Substitutions in a minibinder against a fungal-type protein kinase domain-containing protein

The target is a fungal-type protein kinase domain-containing protein from Agaricomycetidae, possibly a single domain of it.

Target sequence: MVVLNQEQKPVLIADIKDDRWANEPDKLLRADTQMCQRYDQMLPNCPIPRLYGLSLLGTSLRVYCGDKVTGEITPHFVGRPNVDRILPPDFLDGQWDLDILSLDGLKKMQEIIAYIKAEAANVVEQ

Starting binder: QPLFYAVPNEDDEDPPPPFSNPDEERAFRLAGLEVWKEEVLRNAPPEDRAYVLAQFARAEARLRSSPPIGLFLRRGGRVIVVPLDLLVLPQ

In silico complex, binder last:
Amino acid sequence: MVVLNQEQKPVLIADIKDDRWANEPDKLLRADTQMCQRYDQMLPNCPIPRLYGLSLLGTSLRVYCGDKVTGEITPHFVGRPNVDRILPPDFLDGQWDLDILSLDGLKKMQEIIAYIKAEAANVVEQ
Amino acid sequence: QPLFYAVPNEDDEDPPPPFSNPDEERAFRLAGLEVWKEEVLRNAPPEDRAYVLAQFARAEARLRSSPPIGLFLRRGGRVIVVPLDLLVLPQ
């Protein structure tokens, strides 16, 4: 899902996958790769200083942030090792560490949306 | 006034079912919001329960008055609804 402002500019990215993705290193790499592809497409057109991205594997959340000024995306992309097509069993393990069913998950969501609303209001007023 | 529009990704998994009418959609979203509320309350420290209850009461009221942009998440056969409008606080 992509959230757009009234000028059809991206202000939030959300990639939603089934919770079974969290158990497979190849799917974790695929989830990270797809998020990075979304940022390549959308960060240049983001009208606010930061473009947040939500990668959800069921209720396990990884928060991404793209900086419009620098073009940097965090967390940084971790590519497949060149030596072998088989990924280590712990590849990207623990990287979807925010539980949206937790108080911390709720507060993080509130923080992100408050930021987007505040910055989108500044764009409209200009 | 809605400031935002949601466009689904073609590769998003487990989308909500098509709704026959707005009342069915509202009921589905309220049920999913209740699931999220119950889980957050279960995980929250006792000192934070009043804060959580107040946030979800606000979210429920908004959801009853207008259909928000939201996330539909699935875990263990349960649908969890995260309405993005809940998270939009007054400035």

All structures here are computed models of the complex, and the binding outcomes are predictions drawn from them, not measurements.

1. The first mutant combines Leu3Val and Asn9Thr in the starting binder, our initial parent. Leu3 only grazes target residues 4 to 6, while Asn9 hydrogen bonds to the target's Asp15 and the backbone of Met1 and Ala14, and rests against Arg38. In a word, the prediction is worse, so the parent stays. Val3 makes a backbone hydrogen bond with target Gln6, but Thr9 lacks the bonds to Ala14 and Asp15. I suspect that loss, though the pair cannot be separated here.

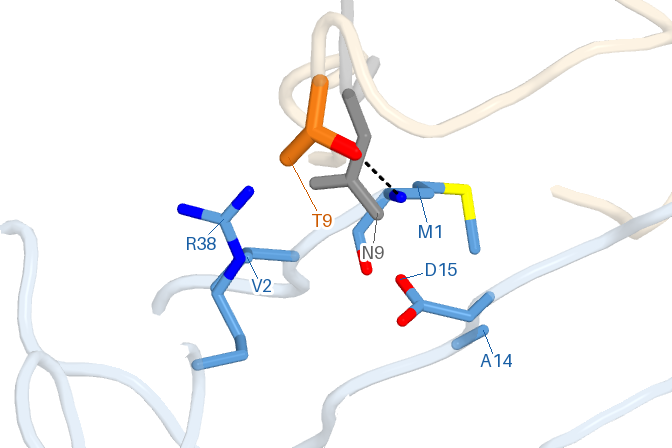
Asn9Thr near target Met1, Val2, Ala14, Asp15 and Arg38, with the old side chain gray, the new one orange and the target's residues blue. Each close-up shows one of several predicted models, with close polar atoms joined by dashes; a bond that most other predictions lack is treated as absent in the text.

2. Leu3Lys changes only that lightly engaged loop leucine. Predicted binding stays about where it is, and the parent is kept. Lys3 lies against target Gln6 and bonds to it backbone to backbone, while binder Pro2 loses its own bond to Gln6, so this looks like an even trade.

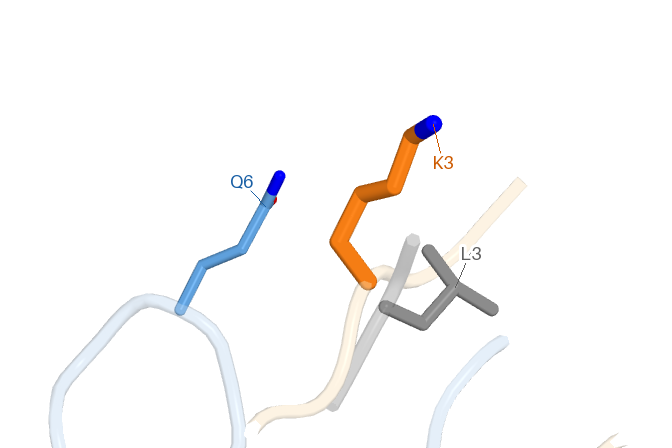
Leu3Lys beside target Gln6.

3. Leu3Ser puts a small polar residue at the same position, beside target Gln6. Versus the parent, this is probably an equally good binder, and it is not retained. The backbone bond to Gln6 again passes from binder residue 2 to residue 3, suggesting that the side chain matters little.

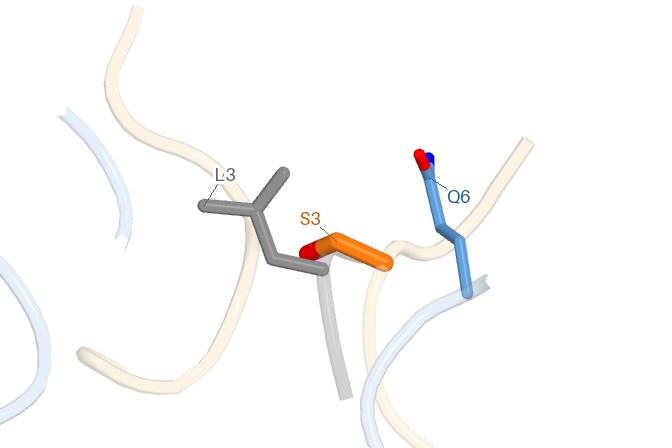
Leu3Ser beside target Gln6.

4. Leu84Val shortens a loop residue in loose contact with the target's hydrophobic Met1, Val3, Leu12, Met109 and Ile113. With it, the binder is expected to fall far below the parent, which stays. Val84 sits against Met109, but elsewhere binder Asn9 and Asp12 lose hydrogen bonds to target Asp15 and Ile16. Leucine's reach may help seat the binder more than its light contacts suggest.

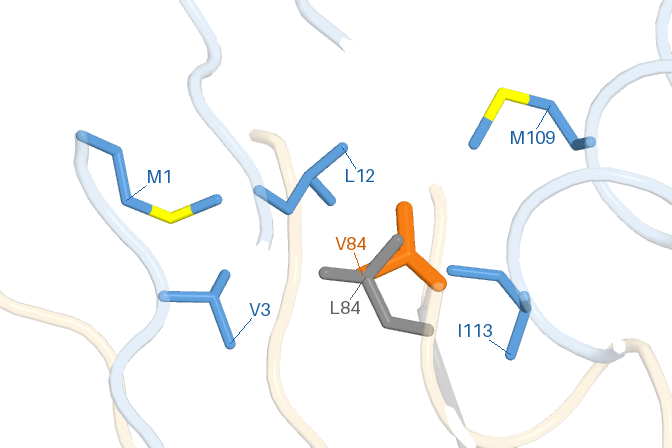
Leu84Val among target Met1, Val3, Leu12, Met109 and Ile113.

5. Trp36Met and Leu73Ile come together. Trp36, on the first helix, bonds to the backbone of target Ile100 and covers Leu101 and Leu106; Leu73, on the second strand, meets target Ile16, Leu56 and Ile100. All told, the mutant is predicted to bind much more weakly, and is dropped. Met36 scarcely reaches its neighbours, and Ile73 touches Leu56 and Gly58 but gives up Ile16 and Ile100. Either loss of hydrophobic contact could be responsible.

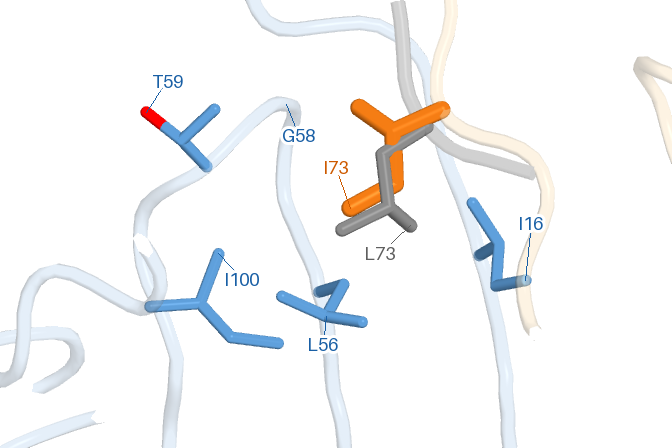
Leu73Ile with target Ile16, Leu56, Gly58, Thr59 and Ile100.

6. Tyr51Ser removes a ring on the second helix that leans on target Leu103 and Lys107 and hydrogen bonds to Gln110. I would sum up the prediction as neutral, and the parent stands. Ser51 makes no lasting contact with the target, so the tyrosine's interactions appear dispensable.

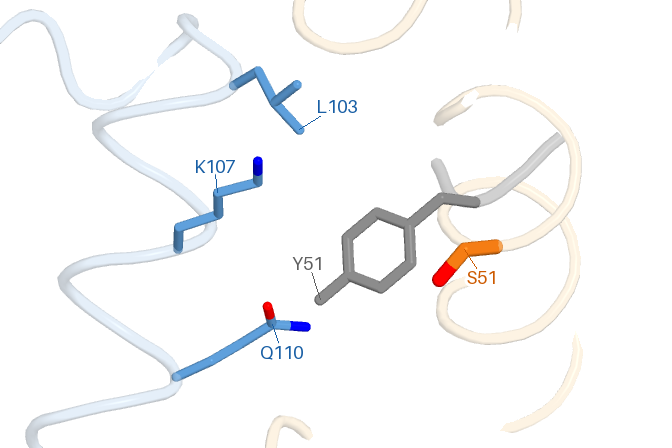
Tyr51Ser opposite target Leu103, Lys107 and Gln110.

7. Asn9Glu replaces the amide at the loop position that bonds to target Met1, Ala14 and Asp15. Predicted binding goes down, and Asn9 stays. Glu9 gains a salt bridge to target Arg38, but loses the Ala14 and Asp15 bonds and brings a negative charge close to Asp15. Binder Asp12 and Glu13 also lose their bonds to target Ile16. As with threonine, the likely problem is that asparagine's hydrogen bonds are not reproduced.

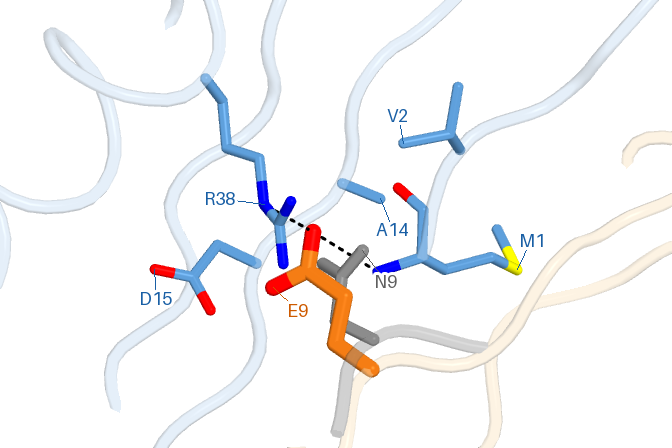
Asn9Glu with target Met1, Val2, Ala14, Asp15 and Arg38.

8. Arg74Met alters a second-strand residue that only brushes target Gly58. Against the parent, this is probably a far weaker binder, and it is set aside. Met74 contacts target Asp18, while binder Tyr5 loses touch with target Asn5 and Gln6, and binder Asp12 loses its Ile16 bond. Arginine's own contacts do not explain so large an effect; perhaps its charge supports the binder's acidic loop.

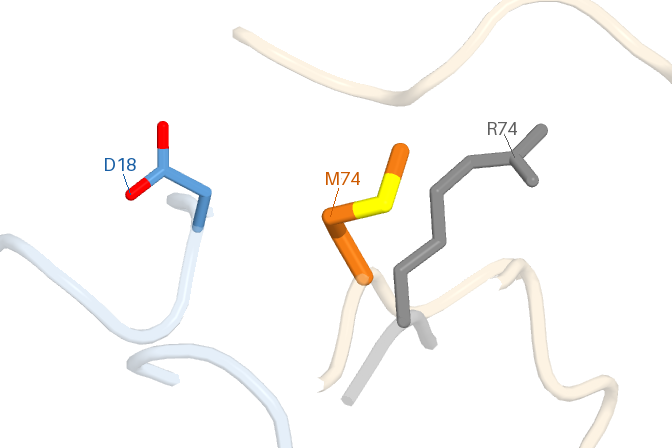
Arg74Met beside target Asp18.

9. Trp36Tyr is paired with Val88Thr. Trp36 engages target Ile100, Leu101 and Leu106, whereas Val88, in the tail, just skims Ile113 and Lys117. With both included, the binder is expected to outbind the parent, and it becomes the new parent. Tyr36 keeps only the Leu101 contact, Thr88 makes a backbone hydrogen bond to target Gln110, and binder Phe4 and Asp85 pick up target Lys117. A smaller ring evidently can serve, but neither substitution can be credited alone.

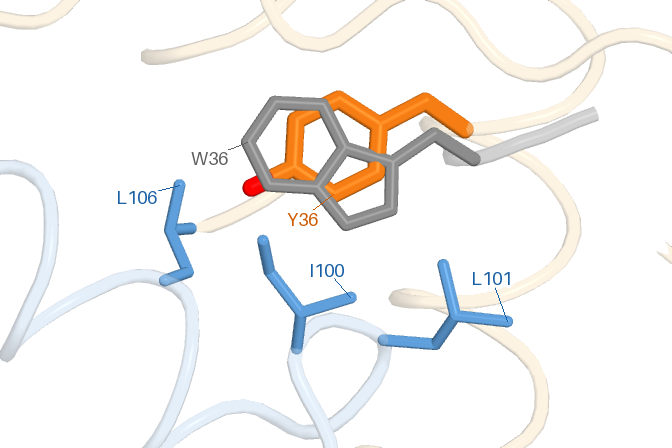
Trp36Tyr with target Ile100, Leu101 and Leu106.

10. Leu3Ser returns on this new background, where Leu3 still only grazes target residues 4 to 6. All told, predicted binding is much the same, so Leu3 remains. Ser3 rests against target Gln6, and again the position seems tolerant.

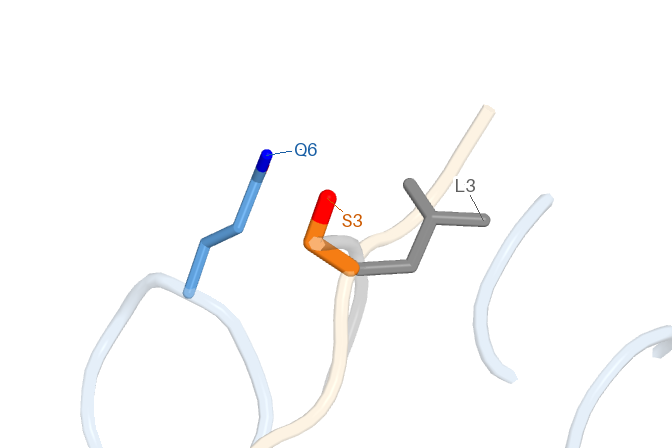
Leu3Ser beside target Gln6.

11. Gly70Lys adds a long, charged side chain to the second strand, where the glycine is only marginally near target Met1. The one-word prediction is worse, and the parent is unchanged. Lys70 is just as marginal and no other contact changes, so the interface offers no explanation; lysine may fit poorly within the binder itself.

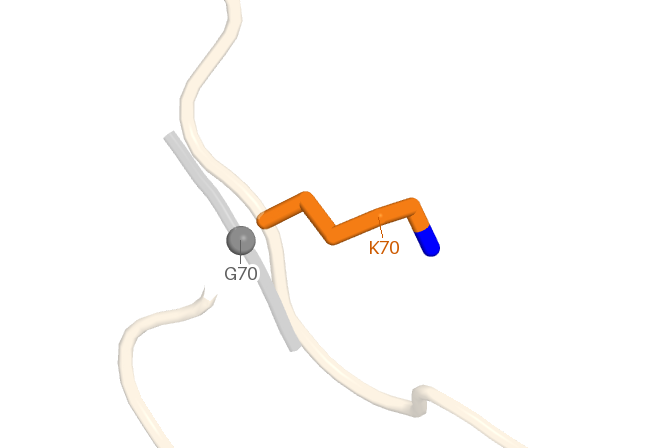
Gly70Lys, with no target residue close enough to draw.

12. Leu84Arg introduces a charge where the parent's leucine rests on target Ile113. Predicted binding drops steeply, and the mutant is discarded. The model cannot place the binder with confidence, so there are no new contacts to interpret. Taken with valine, this suggests that the hydrophobic patch needs both leucine's shape and its nonpolar character.

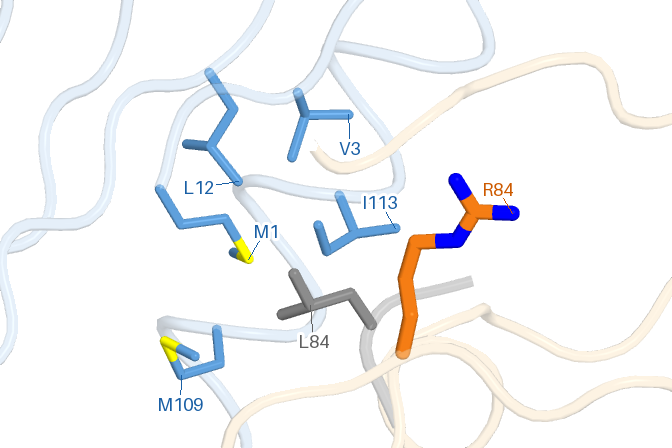
Leu84Arg with target Met1, Val3, Leu12, Met109 and Ile113.

13. Asp12Ile accompanies Leu73Phe. Asp12 hydrogen bonds to the backbone of target Met1 and Ile16, despite lying near Asp15, and Leu73 contacts Ile16, Leu56 and Ile100. Versus the parent, this is probably a much weaker binder, and it goes no further. Ile12 holds no stable contact, Phe73 meets Thr59 and Ile100 but leaves Ile16 and Leu56, and binder Asn9 loses several partners. The polar loop seems to come loose, though either substitution could be at fault.

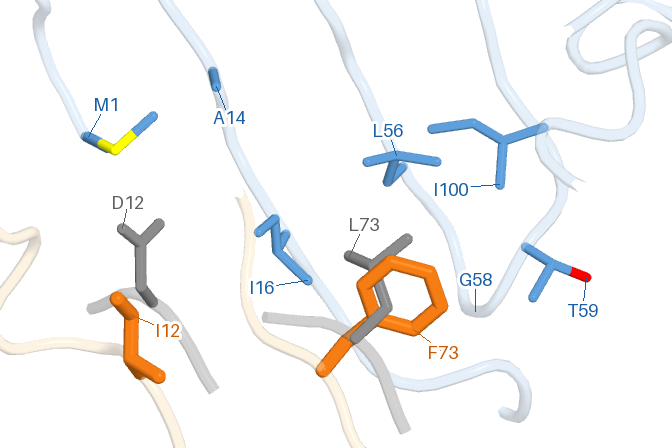
Leu73Phe and Asp12Ile with target Met1, Ala14, Ile16, Leu56, Gly58, Thr59 and Ile100.

14. Tyr36Arg replaces the ring lying on target Leu101. With arginine there, the binder is expected to underperform the parent badly, so Tyr36 stays. Arg36 finds no consistent partner, and contacts shift elsewhere, with binder Asp12 losing its bond to target Ile16. Given the tryptophan, tyrosine and methionine designs, I infer that this hydrophobic spot prefers an aromatic ring.

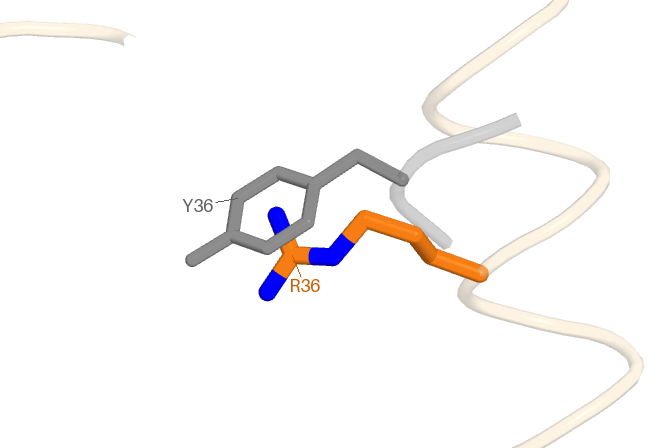
Tyr36Arg, with the old binder laid onto the new pose and no target residue close enough to draw.

15. Val7Phe enlarges a first-strand residue that pairs backbone to backbone with target Val2 and touches Leu4. Overall, the mutant is predicted to bind about as well as the parent, which is kept. Phe7 preserves both interactions, as one might expect where the main chain does most of the work.

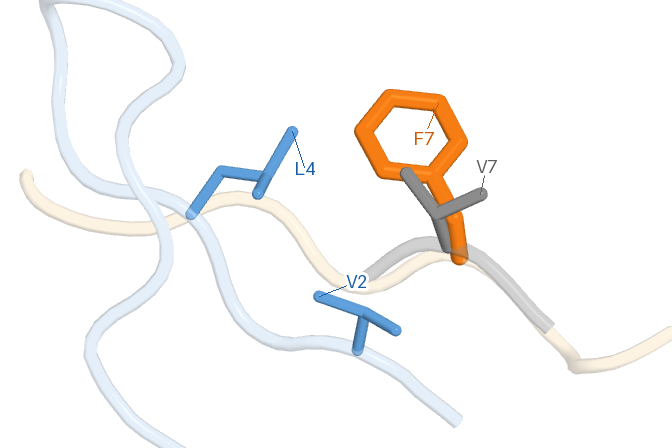
Val7Phe with target Val2 and Leu4.

16. Gly70Ala adds a methyl group to the strand glycine on the fringe of target Met1. In a word, the prediction is better, and this becomes the parent. Ala70 gains no contact, and binder Pro2, Asp85 and Thr88 actually lose backbone bonds to the target, so contacts do not explain the gain. Alanine may stiffen the strand while fitting where lysine is too large.

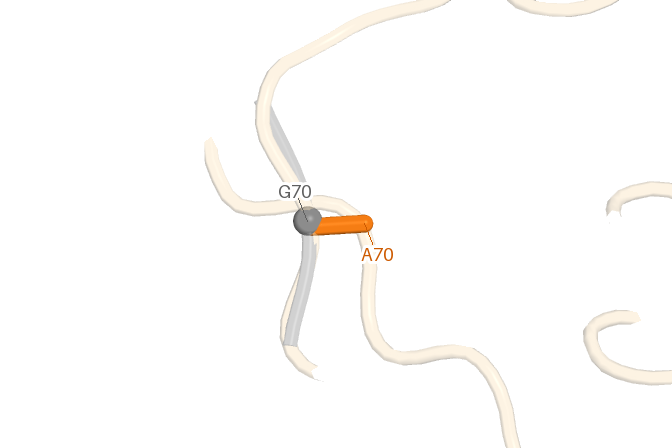
Gly70Ala, with no target residue close enough to draw.

17. Asn43Arg changes a first-helix residue that hydrogen bonds to the backbone of target Leu101. Predicted binding holds roughly steady, and the substitution is not adopted. Arg43 forms a salt bridge with target Asp99 and lies along Leu101 and Ser102, which perhaps only compensates for the lost bond.

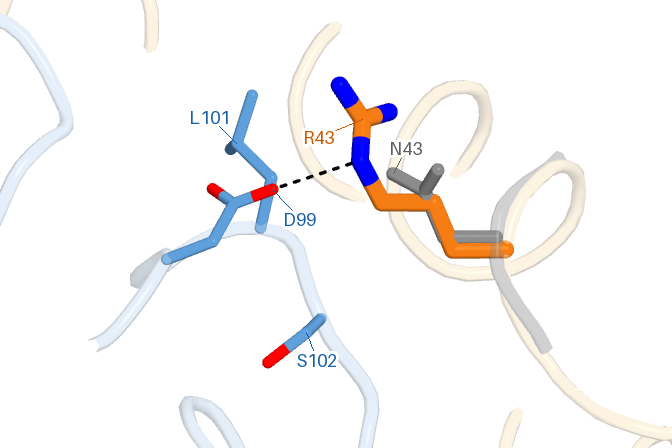
Asn43Arg with target Asp99, Leu101 and Ser102.

18. Asp85Asn removes a charge from a loop residue in glancing contact with target Ile113 and Lys117. Versus the parent, this is probably the stronger binder, and it is carried forward. Asn85 is no more engaged, but binder Pro2, Leu3 and Asp12 gain contact with target Ala120, Gln6 and Ile16, respectively. Local contacts give no clear reason; a neutral amide may sit more comfortably beside a hydrophobic surface.

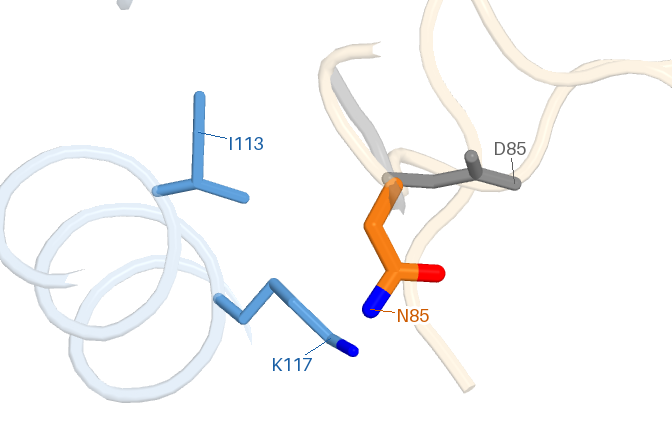
Asp85Asn near target Ile113 and Lys117.

19. Pro45Ala alters a loop residue that just reaches target Leu103. With it, the binder is expected to track the parent closely, and the parent is retained. Ala45 has no persistent target contact, so this position seems peripheral.

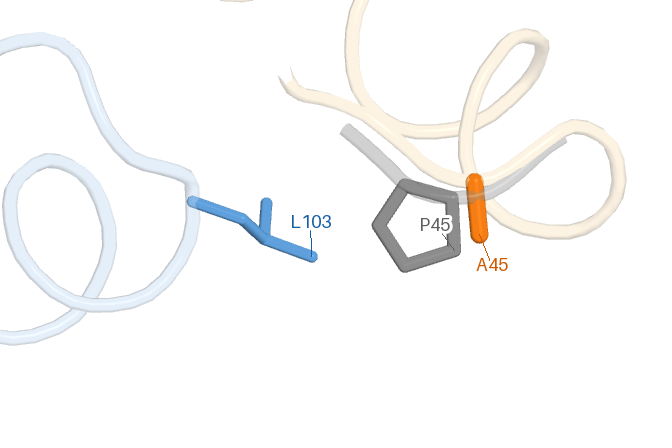
Pro45Ala near target Leu103.

The best design overall is mutant 18, carrying Trp36Tyr, Gly70Ala, Asp85Asn and Val88Thr. It is predicted to bind far better than the starting binder, with a confidently modelled interface.

Final binder: QPLFYAVPNEDDEDPPPPFSNPDEERAFRLAGLEVYKEEVLRNAPPEDRAYVLAQFARAEARLRSSPPIALFLRRGGRVIVVPLNLLTLPQ

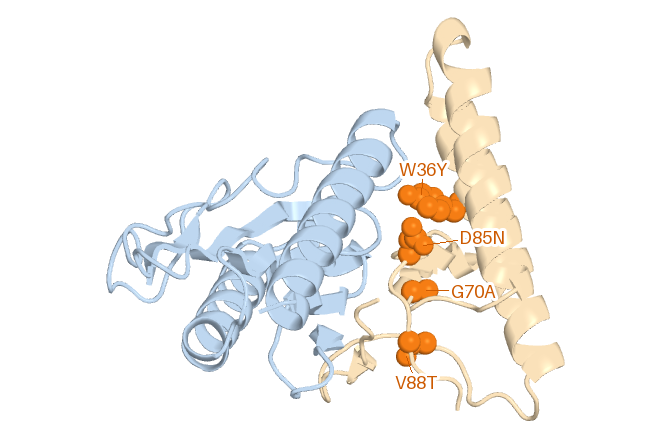
The final complex, with the target pale blue, the binder pale orange and the side chains that differ from the start as orange spheres.

For this target, the predictions favor a binder strand, residues 5 to 7, paired with target Val2 and Leu4, and preceded by Phe4 against target Val3, Val11, Ile116 and Ala120. They favor a polar loop after it, with Asn9 bonding to target Ala14 and Asp15, Asp11 bridging to Lys17 and Arg38, and Asp12 and Glu13 holding the Ile16 backbone. Many of the mutants predicted to be weaker lose that Asp12 bond.

Elsewhere, the favored side chains are an aromatic at binder position 36 against target Leu101, leucine at 84 against Ile113, and probably leucine at 73 against Ile16, Leu56 and Ile100, although 73 is never changed alone. Arginine at 74, alanine at 70 and asparagine at 85 are also preferred, despite hardly touching the target. Binder positions 3, 7, 43, 45 and 51 tolerate the single substitutions tried. The predictions argue against arginine at 36 or 84, valine at 84, lysine at 70, methionine at 74, and any substitution that gives up the polar loop's hydrogen bonds, even in return for a salt bridge.